Mutations in a two-helix minibinder against a bacterial recombinase

The target is a bacterial protein containing a resolvase/invertase-type recombinase catalytic domain. Its site is a largely helical surface bordered by a short strand and several loops, and the binder is a 63-residue minibinder that presents two helices to it.

Target sequence: MRTKTVVIYARVSSIGDRQSTDRQVKDLTDYAVYQKMEVRKVFEEHISGAKKNDERPVLCEAIKYCKENRIDVLLVSELSRLGRNAFEVLASVKDLLDCGIHLYIQKEQFMLLDKEANHLCLLLS

Starting binder: QPLTEADMHDRFIAELTPELEALAAAMGGSDSEEHAEEVFRRGIELLARRVREYASEVRRALQ

Backbone model:
């Protein structure tokens, strides 16, 4: 059985979200270990509350890394980490799907495009 | 003609954009921060549901 490789992307989105990316990374790492997946890299983004965030340079870098290194799954805590609005989130999901990168969203408990993972997620939801 | 996995992705994504637009229009009228947050939350809920439905459709097509 081939070990699946994963990348973690974590982000704090406002001053009110004072739990550091450390909590997100820990929770997602625990999931990856439980699922016997190899965490290849962790990307953390800290966004100033004073700036409009029309760009996600670290998120873009994480997606690029996944493509270039043929990563199996991108792990995030919530869909909302993938953009500031639903259209931005949809664009990120499309980009991942177009490249065959699976997406695990811990809050939603779902995984895309892996028959075994999708089967388990559908049964648990 | 049989659909490829890429065709299914493109069709699925194309369907989501107007659904999000319809959701935003249906919830229009207020520009308050609370309203914008609710539109975002509902948009995320819609995306999550549709992504799960898409995963099921892809799985069936691969059988």
């Amino acid at each position: 059985m081939r070990t699946k490789t994963v990348v973690i992307y974590a982000r704090v989105s406002s001053i009110g979200d004072r739990q550091s990316t450390d909590r997100q990374v820990k929770d997602l790492t625990d999931y990856a270990v439980y699922q016997k997946m190899e965490v290849r890299k962790v990307f953390e983004e800290h966004i100033s509350g004073a700036k409009k965030n029309d760009e996600r340079p670290v998120l873009c870098e994480a997606i690029k890394y996944c493509k270039e290194n043929r990563i199996d799954v991108l792990l995030v805590s919530e869909l909302s980490r993938l953009g500031r609005n639903a259209f931005e989130v949809l664009a990120s999901v499309k980009d991942l799907l177009d490249c065959g990168i699976h997406l695990y969203i811990q809050k939603e408990q779902f995984m895309l495009l892996d028959k075994e993972a999708n089967h388990l997620c559908l049964l648990l939801s | 003609q049989p659909l490829t996995e890429a065709d299914m992705h493109d069709r699925f994504i194309a369907e989501l954009t107007p659904e999000l637009e319809a959701l935003a229009a249906a919830m229009g009228g207020s520009d308050s921060e609370e309203h914008a947050e609710e539109v975002f939350r509902r948009g995320i809920e819609l995306l999550a549901r549709r992504v799960r439905e898409y995963a099921s459709e892809v799985r069936r097509a691969l059988q």

All structures and effects here are computed from a structural model, so they are plausible predictions that no measurement has verified.

At the start, the binder's first helix lays L16, L20 and E21 along the target helix carrying A86, F87 and L90. Its second helix runs from F40, by the target's R84 and N85, to R52, which pairs with the target's E108. Each candidate makes one binder mutation in the running best, initially this design.

A48H seems to diminish predicted affinity. The second-helix alanine only grazes the target's L79 and E108. The histidine variant cannot be placed reliably, so crowding by the ring is only a guess.

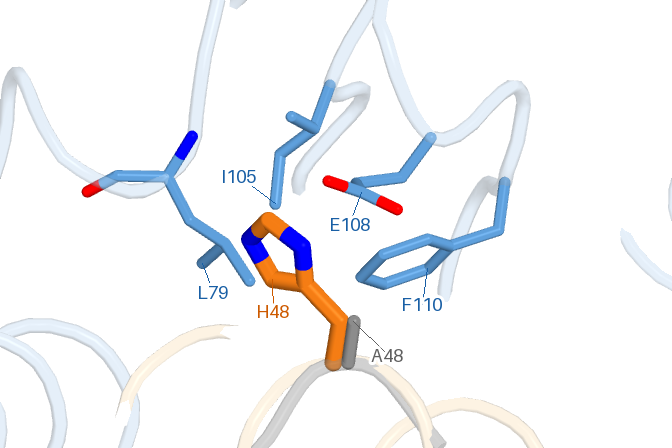
A48H overlaid on the earlier pose, with the old side chain gray, the new one orange, and target L79, I105, E108 and F110 blue. Throughout, dashed lines are the polar contacts of just the one model drawn; some don't hold up in repeat predictions, and the text doesn't count them.

Against the running best, E21V is predicted to be worse. The glutamate lies against the target's F87, and a short, branched valine may not reach that ring, though the variant's pose is uncertain.

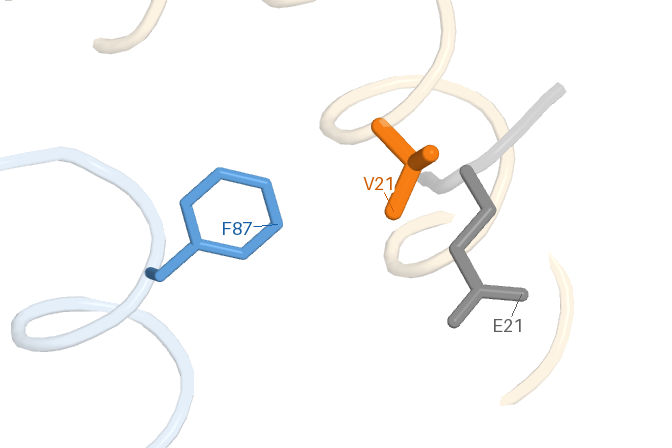
E21V beside target F87.

Owing to L20M, the modelled complex weakens. Leucine nestles among the target's A86, F87 and L90. Methionine is also hydrophobic but more flexible, and may fit less snugly; there is no dependable pose to check.

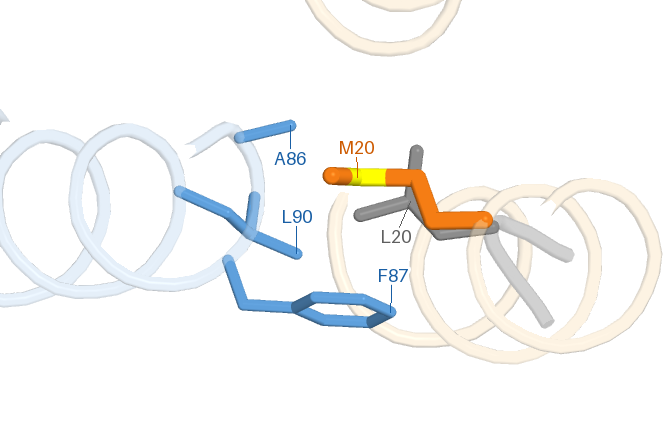
L20M with target A86, F87 and L90.

Relative to the running best, L16F makes the predicted interaction weaker. Leucine rests on the target's L90, where a rigid ring may be too bulky. Again, no trustworthy arrangement emerges.

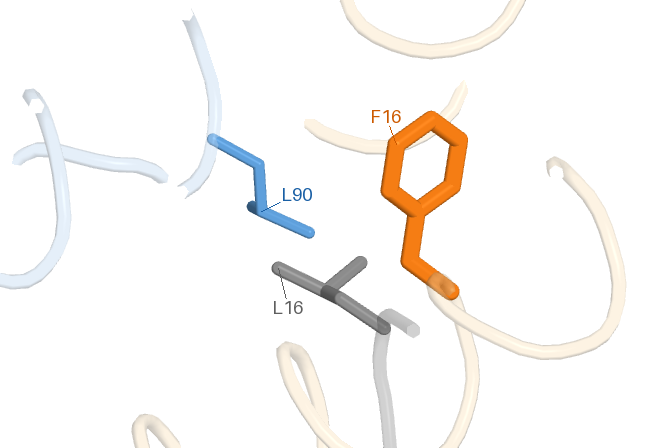
L16F beside target L90.

After E5I, the binder is expected to hold the target far more tightly. The glutamate, early in the first helix, has no lasting partner, whereas isoleucine meets the target loop at K115 and A117. Binder A6 also settles against K115, and binder H9 gains a hydrogen bond to target D98. A nonpolar side chain probably suits the lysine's hydrocarbon stem and helps seat this end of the helix. E5I is carried forward.

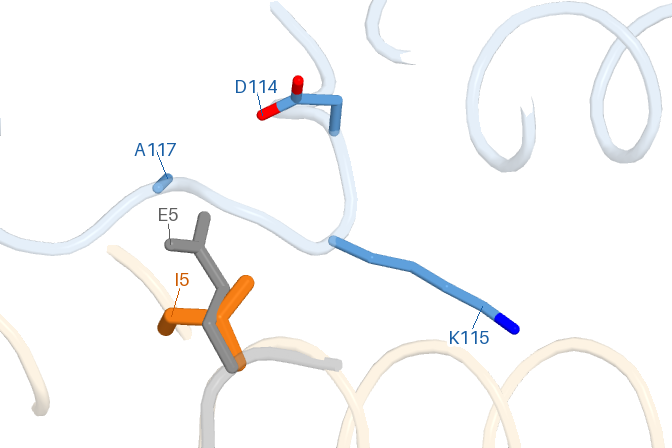
E5I near target D114, K115 and A117, with the old binder overlaid on the new pose.

With L20F, predicted binding gets far worse. Leucine's fit against the target's A86, F87 and L90 gives way to an uncertain pose. Together with the methionine result, this suggests that shape matters here beyond hydrophobicity.

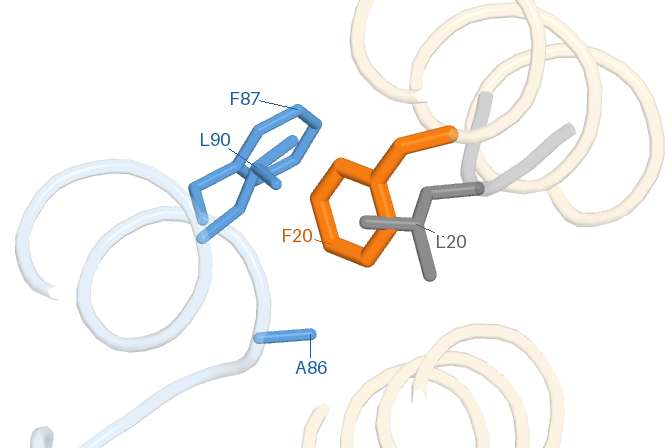
L20F with target A86, F87 and L90.

I5H appears to lower computed affinity. Histidine keeps target A117, hydrogen bonds to its backbone and reaches L113, but gives up K115. Binder H9 loses its bond to target D98, while binder E33 gains a salt bridge to target K52. The new contacts apparently do not repay the losses.

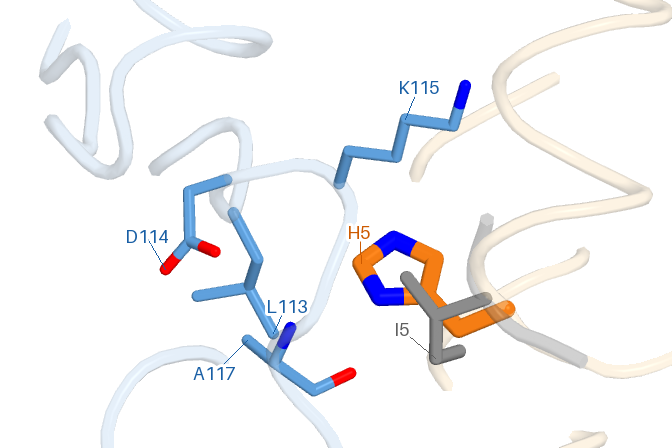
I5H with target L113, D114, K115 and A117.

For L16W, the prediction is worse than for the running best. Tryptophan still touches the target's L90, but binder I5 leaves target K115 and binder H9 loses its hydrogen bond to D98. Extra bulk here may shift the first helix, which would also fit the phenylalanine result.

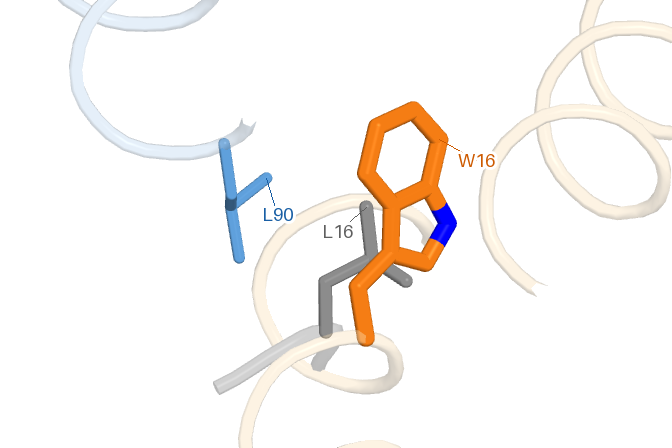
L16W beside target L90.

With V51L, the modelled complex strengthens. In the running best, this second-helix valine contacts the target's L112; leucine keeps that and extends to L79 and F110, probably filling the hydrophobic space between helix and strand more completely. Binder A6 gains a backbone hydrogen bond with target K115 and binder A48 meets target E108, although binder Y54 leaves L112. V51L is kept.

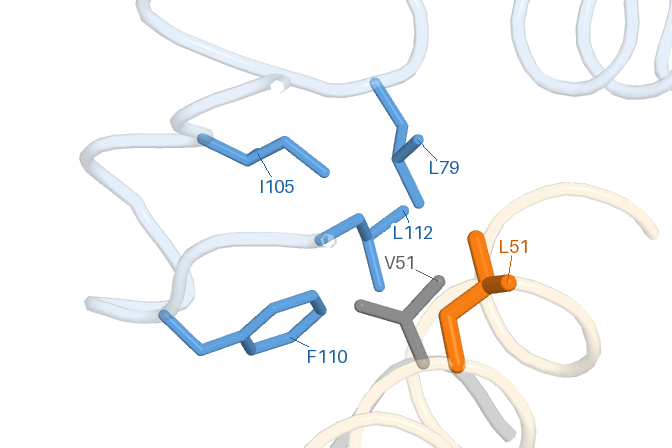
V51L among target L79, I105, F110 and L112.

Compared with the running best, E37Q makes the predicted interaction stronger. Neither side chain at this second-helix position touches the target consistently, so the contacts do not explain the gain from removing the charge. E37Q joins the running best.

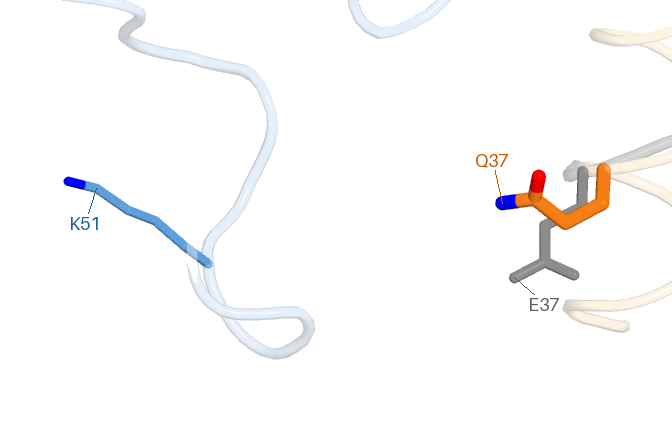
E37Q with target K51.

After L47A, the binder's computed hold is far looser. Leucine covers the target's A86, V89 and L90, while alanine merely brushes L79. This presumably leaves a hollow in the hydrophobic center, which the return of binder Y54 to target L112 does not offset.

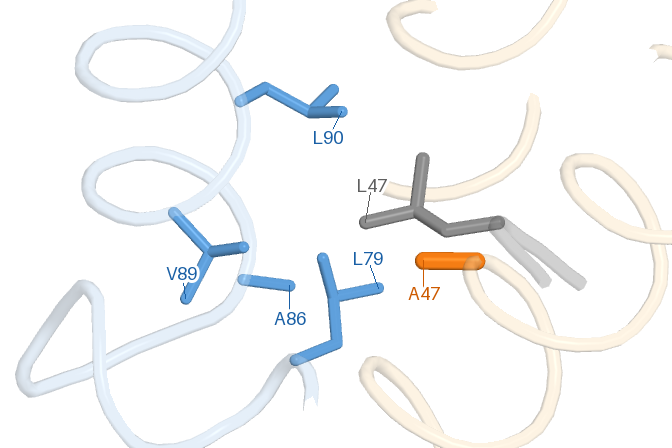
L47A with target L79, A86, V89 and L90.

As for P18A, predicted binding stays about where it was. Alanine generally suits a helix better than proline, but neither engages the target steadily here. The running best keeps proline.

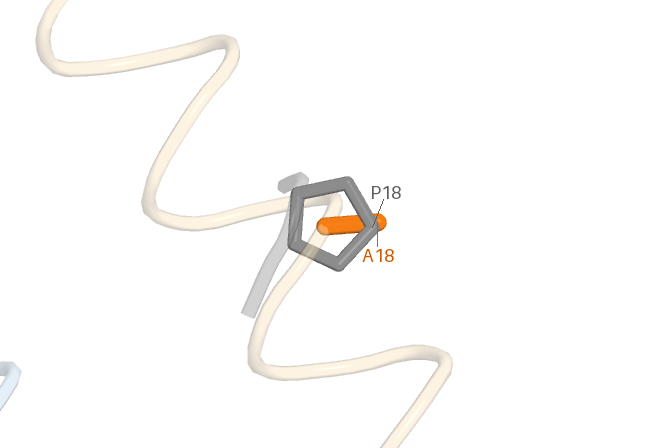
P18A, with no target residue close enough to draw.

D7E seems to leave predicted affinity intact. It lengthens an acidic side chain in the first helix that has no stable target partner before or after, and it is not retained.

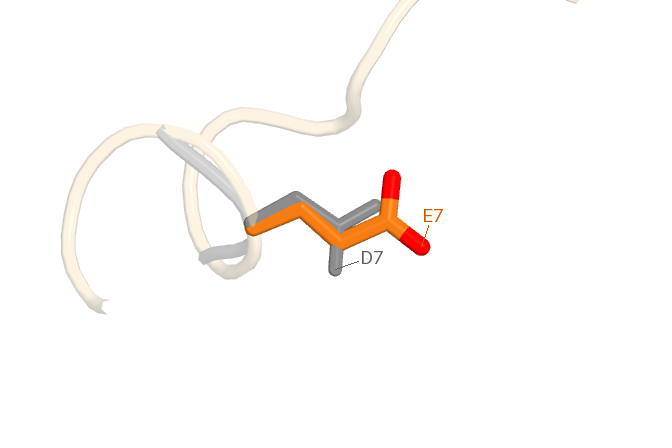
D7E, with no target residue within drawing range.

Set against the running best, F40Q is predicted to be far worse. The ring spreads over the target's S80, R84, N85 and A86, and glutamine keeps only N85. The binder's neighboring contacts change too: L20 loses target L90, L47 loses A86, and I44 trades L79 for A86. A broad aromatic face appears to support this whole patch.

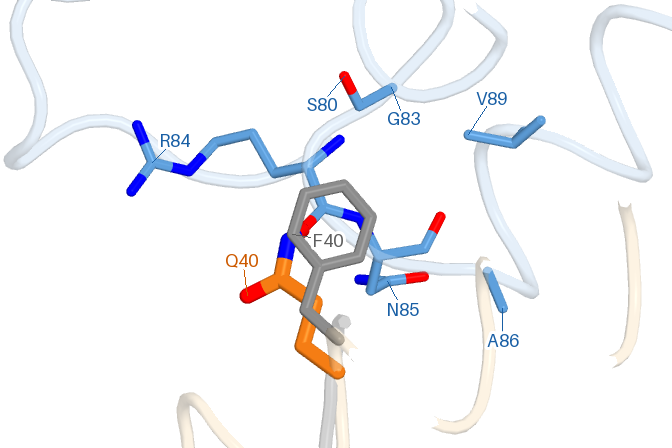
F40Q with target S80, G83, R84, N85, A86 and V89.

Owing to L47M, the modelled complex weakens greatly. Methionine preserves leucine's contacts with the target's A86, V89 and L90 and adds L79, so the contacts alone give no explanation. The cost of ordering a flexible chain is one possibility.

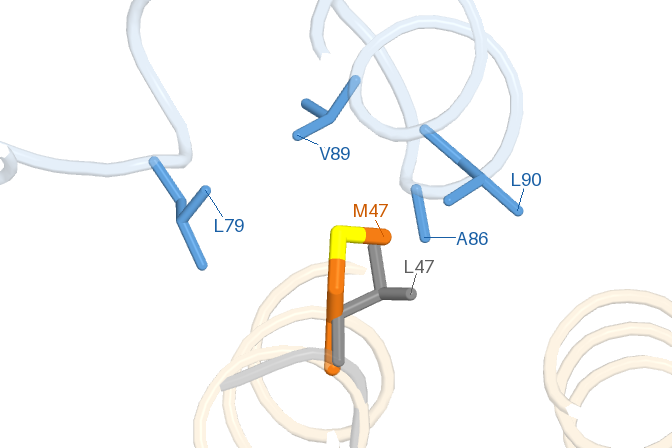
L47M with target L79, A86, V89 and L90.

E21W makes the predicted interaction neither clearly stronger nor weaker. Tryptophan leans on the target's F87 as glutamate does. Given the earlier valine result, reach may matter more than charge or aromaticity. Glutamate stays.

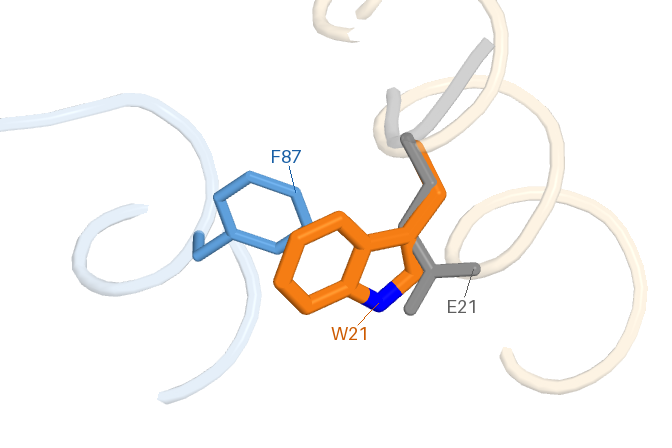
E21W beside target F87.

After I5Q, the binder is expected to grip more loosely than the running best. Isoleucine's contact with target K115 is exchanged for a hydrogen bond to the D114 backbone and contact with N118. As with histidine, polar bonding to this loop seems a poor substitute for nonpolar packing.

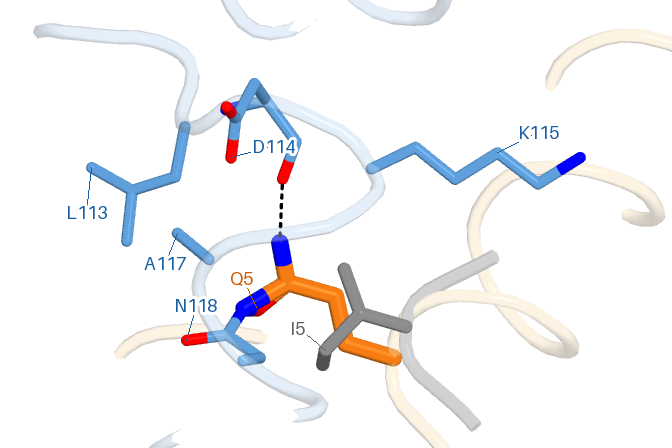
I5Q with target L113, D114, K115, A117 and N118.

When it comes to F40S, computed binding gets far worse. Serine hydrogen bonds to the target's R84 backbone and touches N85, but lacks the ring's contacts with S80 and A86. Binder I44 again moves from target L79 to A86, which binder L47 loses. The hydrogen bond apparently cannot replace the ring's surface.

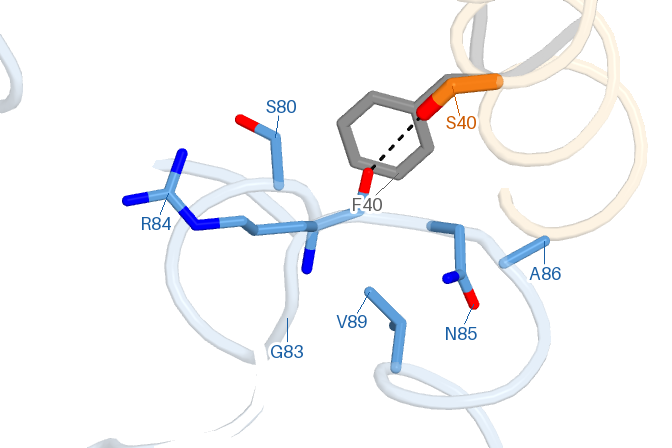
F40S with target S80, G83, R84, N85, A86 and V89.

L47I appears to reduce predicted affinity sharply. Isoleucine keeps the target's A86 and V89 but swaps L90 for L79. Binder F40 gains target V89, while binder R52 loses its hydrogen bond to the target's E108 backbone. With alanine and methionine also faring badly, this spot probably calls for leucine's particular shape.

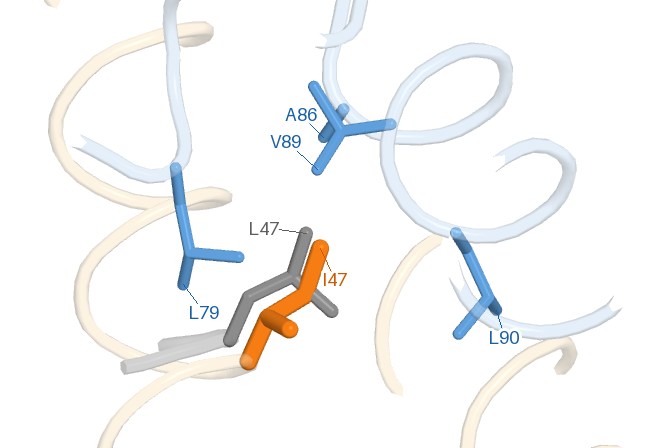
L47I with target L79, A86, V89 and L90.

The best design overall is E5I + E37Q + V51L, predicted to bind far better than the start, with a confidently modelled interface.

Final binder: QPLTIADMHDRFIAELTPELEALAAAMGGSDSEEHAQEVFRRGIELLARRLREYASEVRRALQ

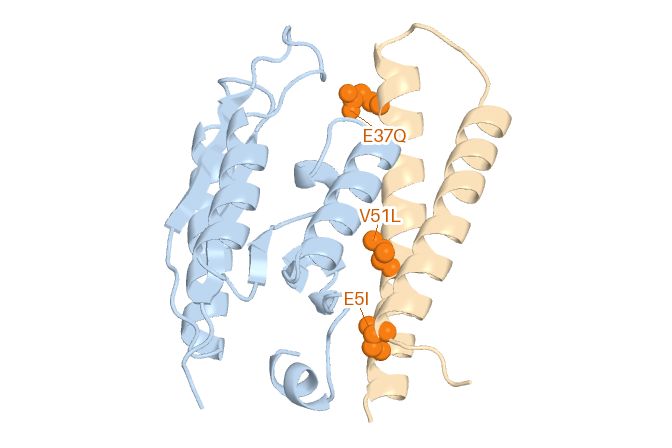
The final complex, with the target pale blue, the binder pale orange, and the side chains changed by E5I + E37Q + V51L as orange spheres.

The predictions favor a closely fitted hydrophobic center on this target. The binder's F40 supplies an aromatic face between target S80 and A86, while leucines at binder positions 16, 20 and 47 fit the helix around target L90. Binder I44 covers target L79 and V89, and leucine at 51 reaches more of the patch around target F110 than valine does.

At the edges, the predictions favor nonpolar isoleucine at binder position 5, against target K115, and glutamine over glutamate at 37, for reasons that remain unclear. The final model also links binder H9 to target D98, D10 to K115 and R52 to E108, though no mutation tests these directly. Binder positions 7 and 18 tolerate the changes tried, and 21 accepts glutamate or tryptophan against target F87.

On the binder, the predictions argue against aromatic rings at 16 or 20, methionine at 20, valine at 21, histidine at 48, polar residues at 5 or 40, and even conservative replacements for leucine at 47.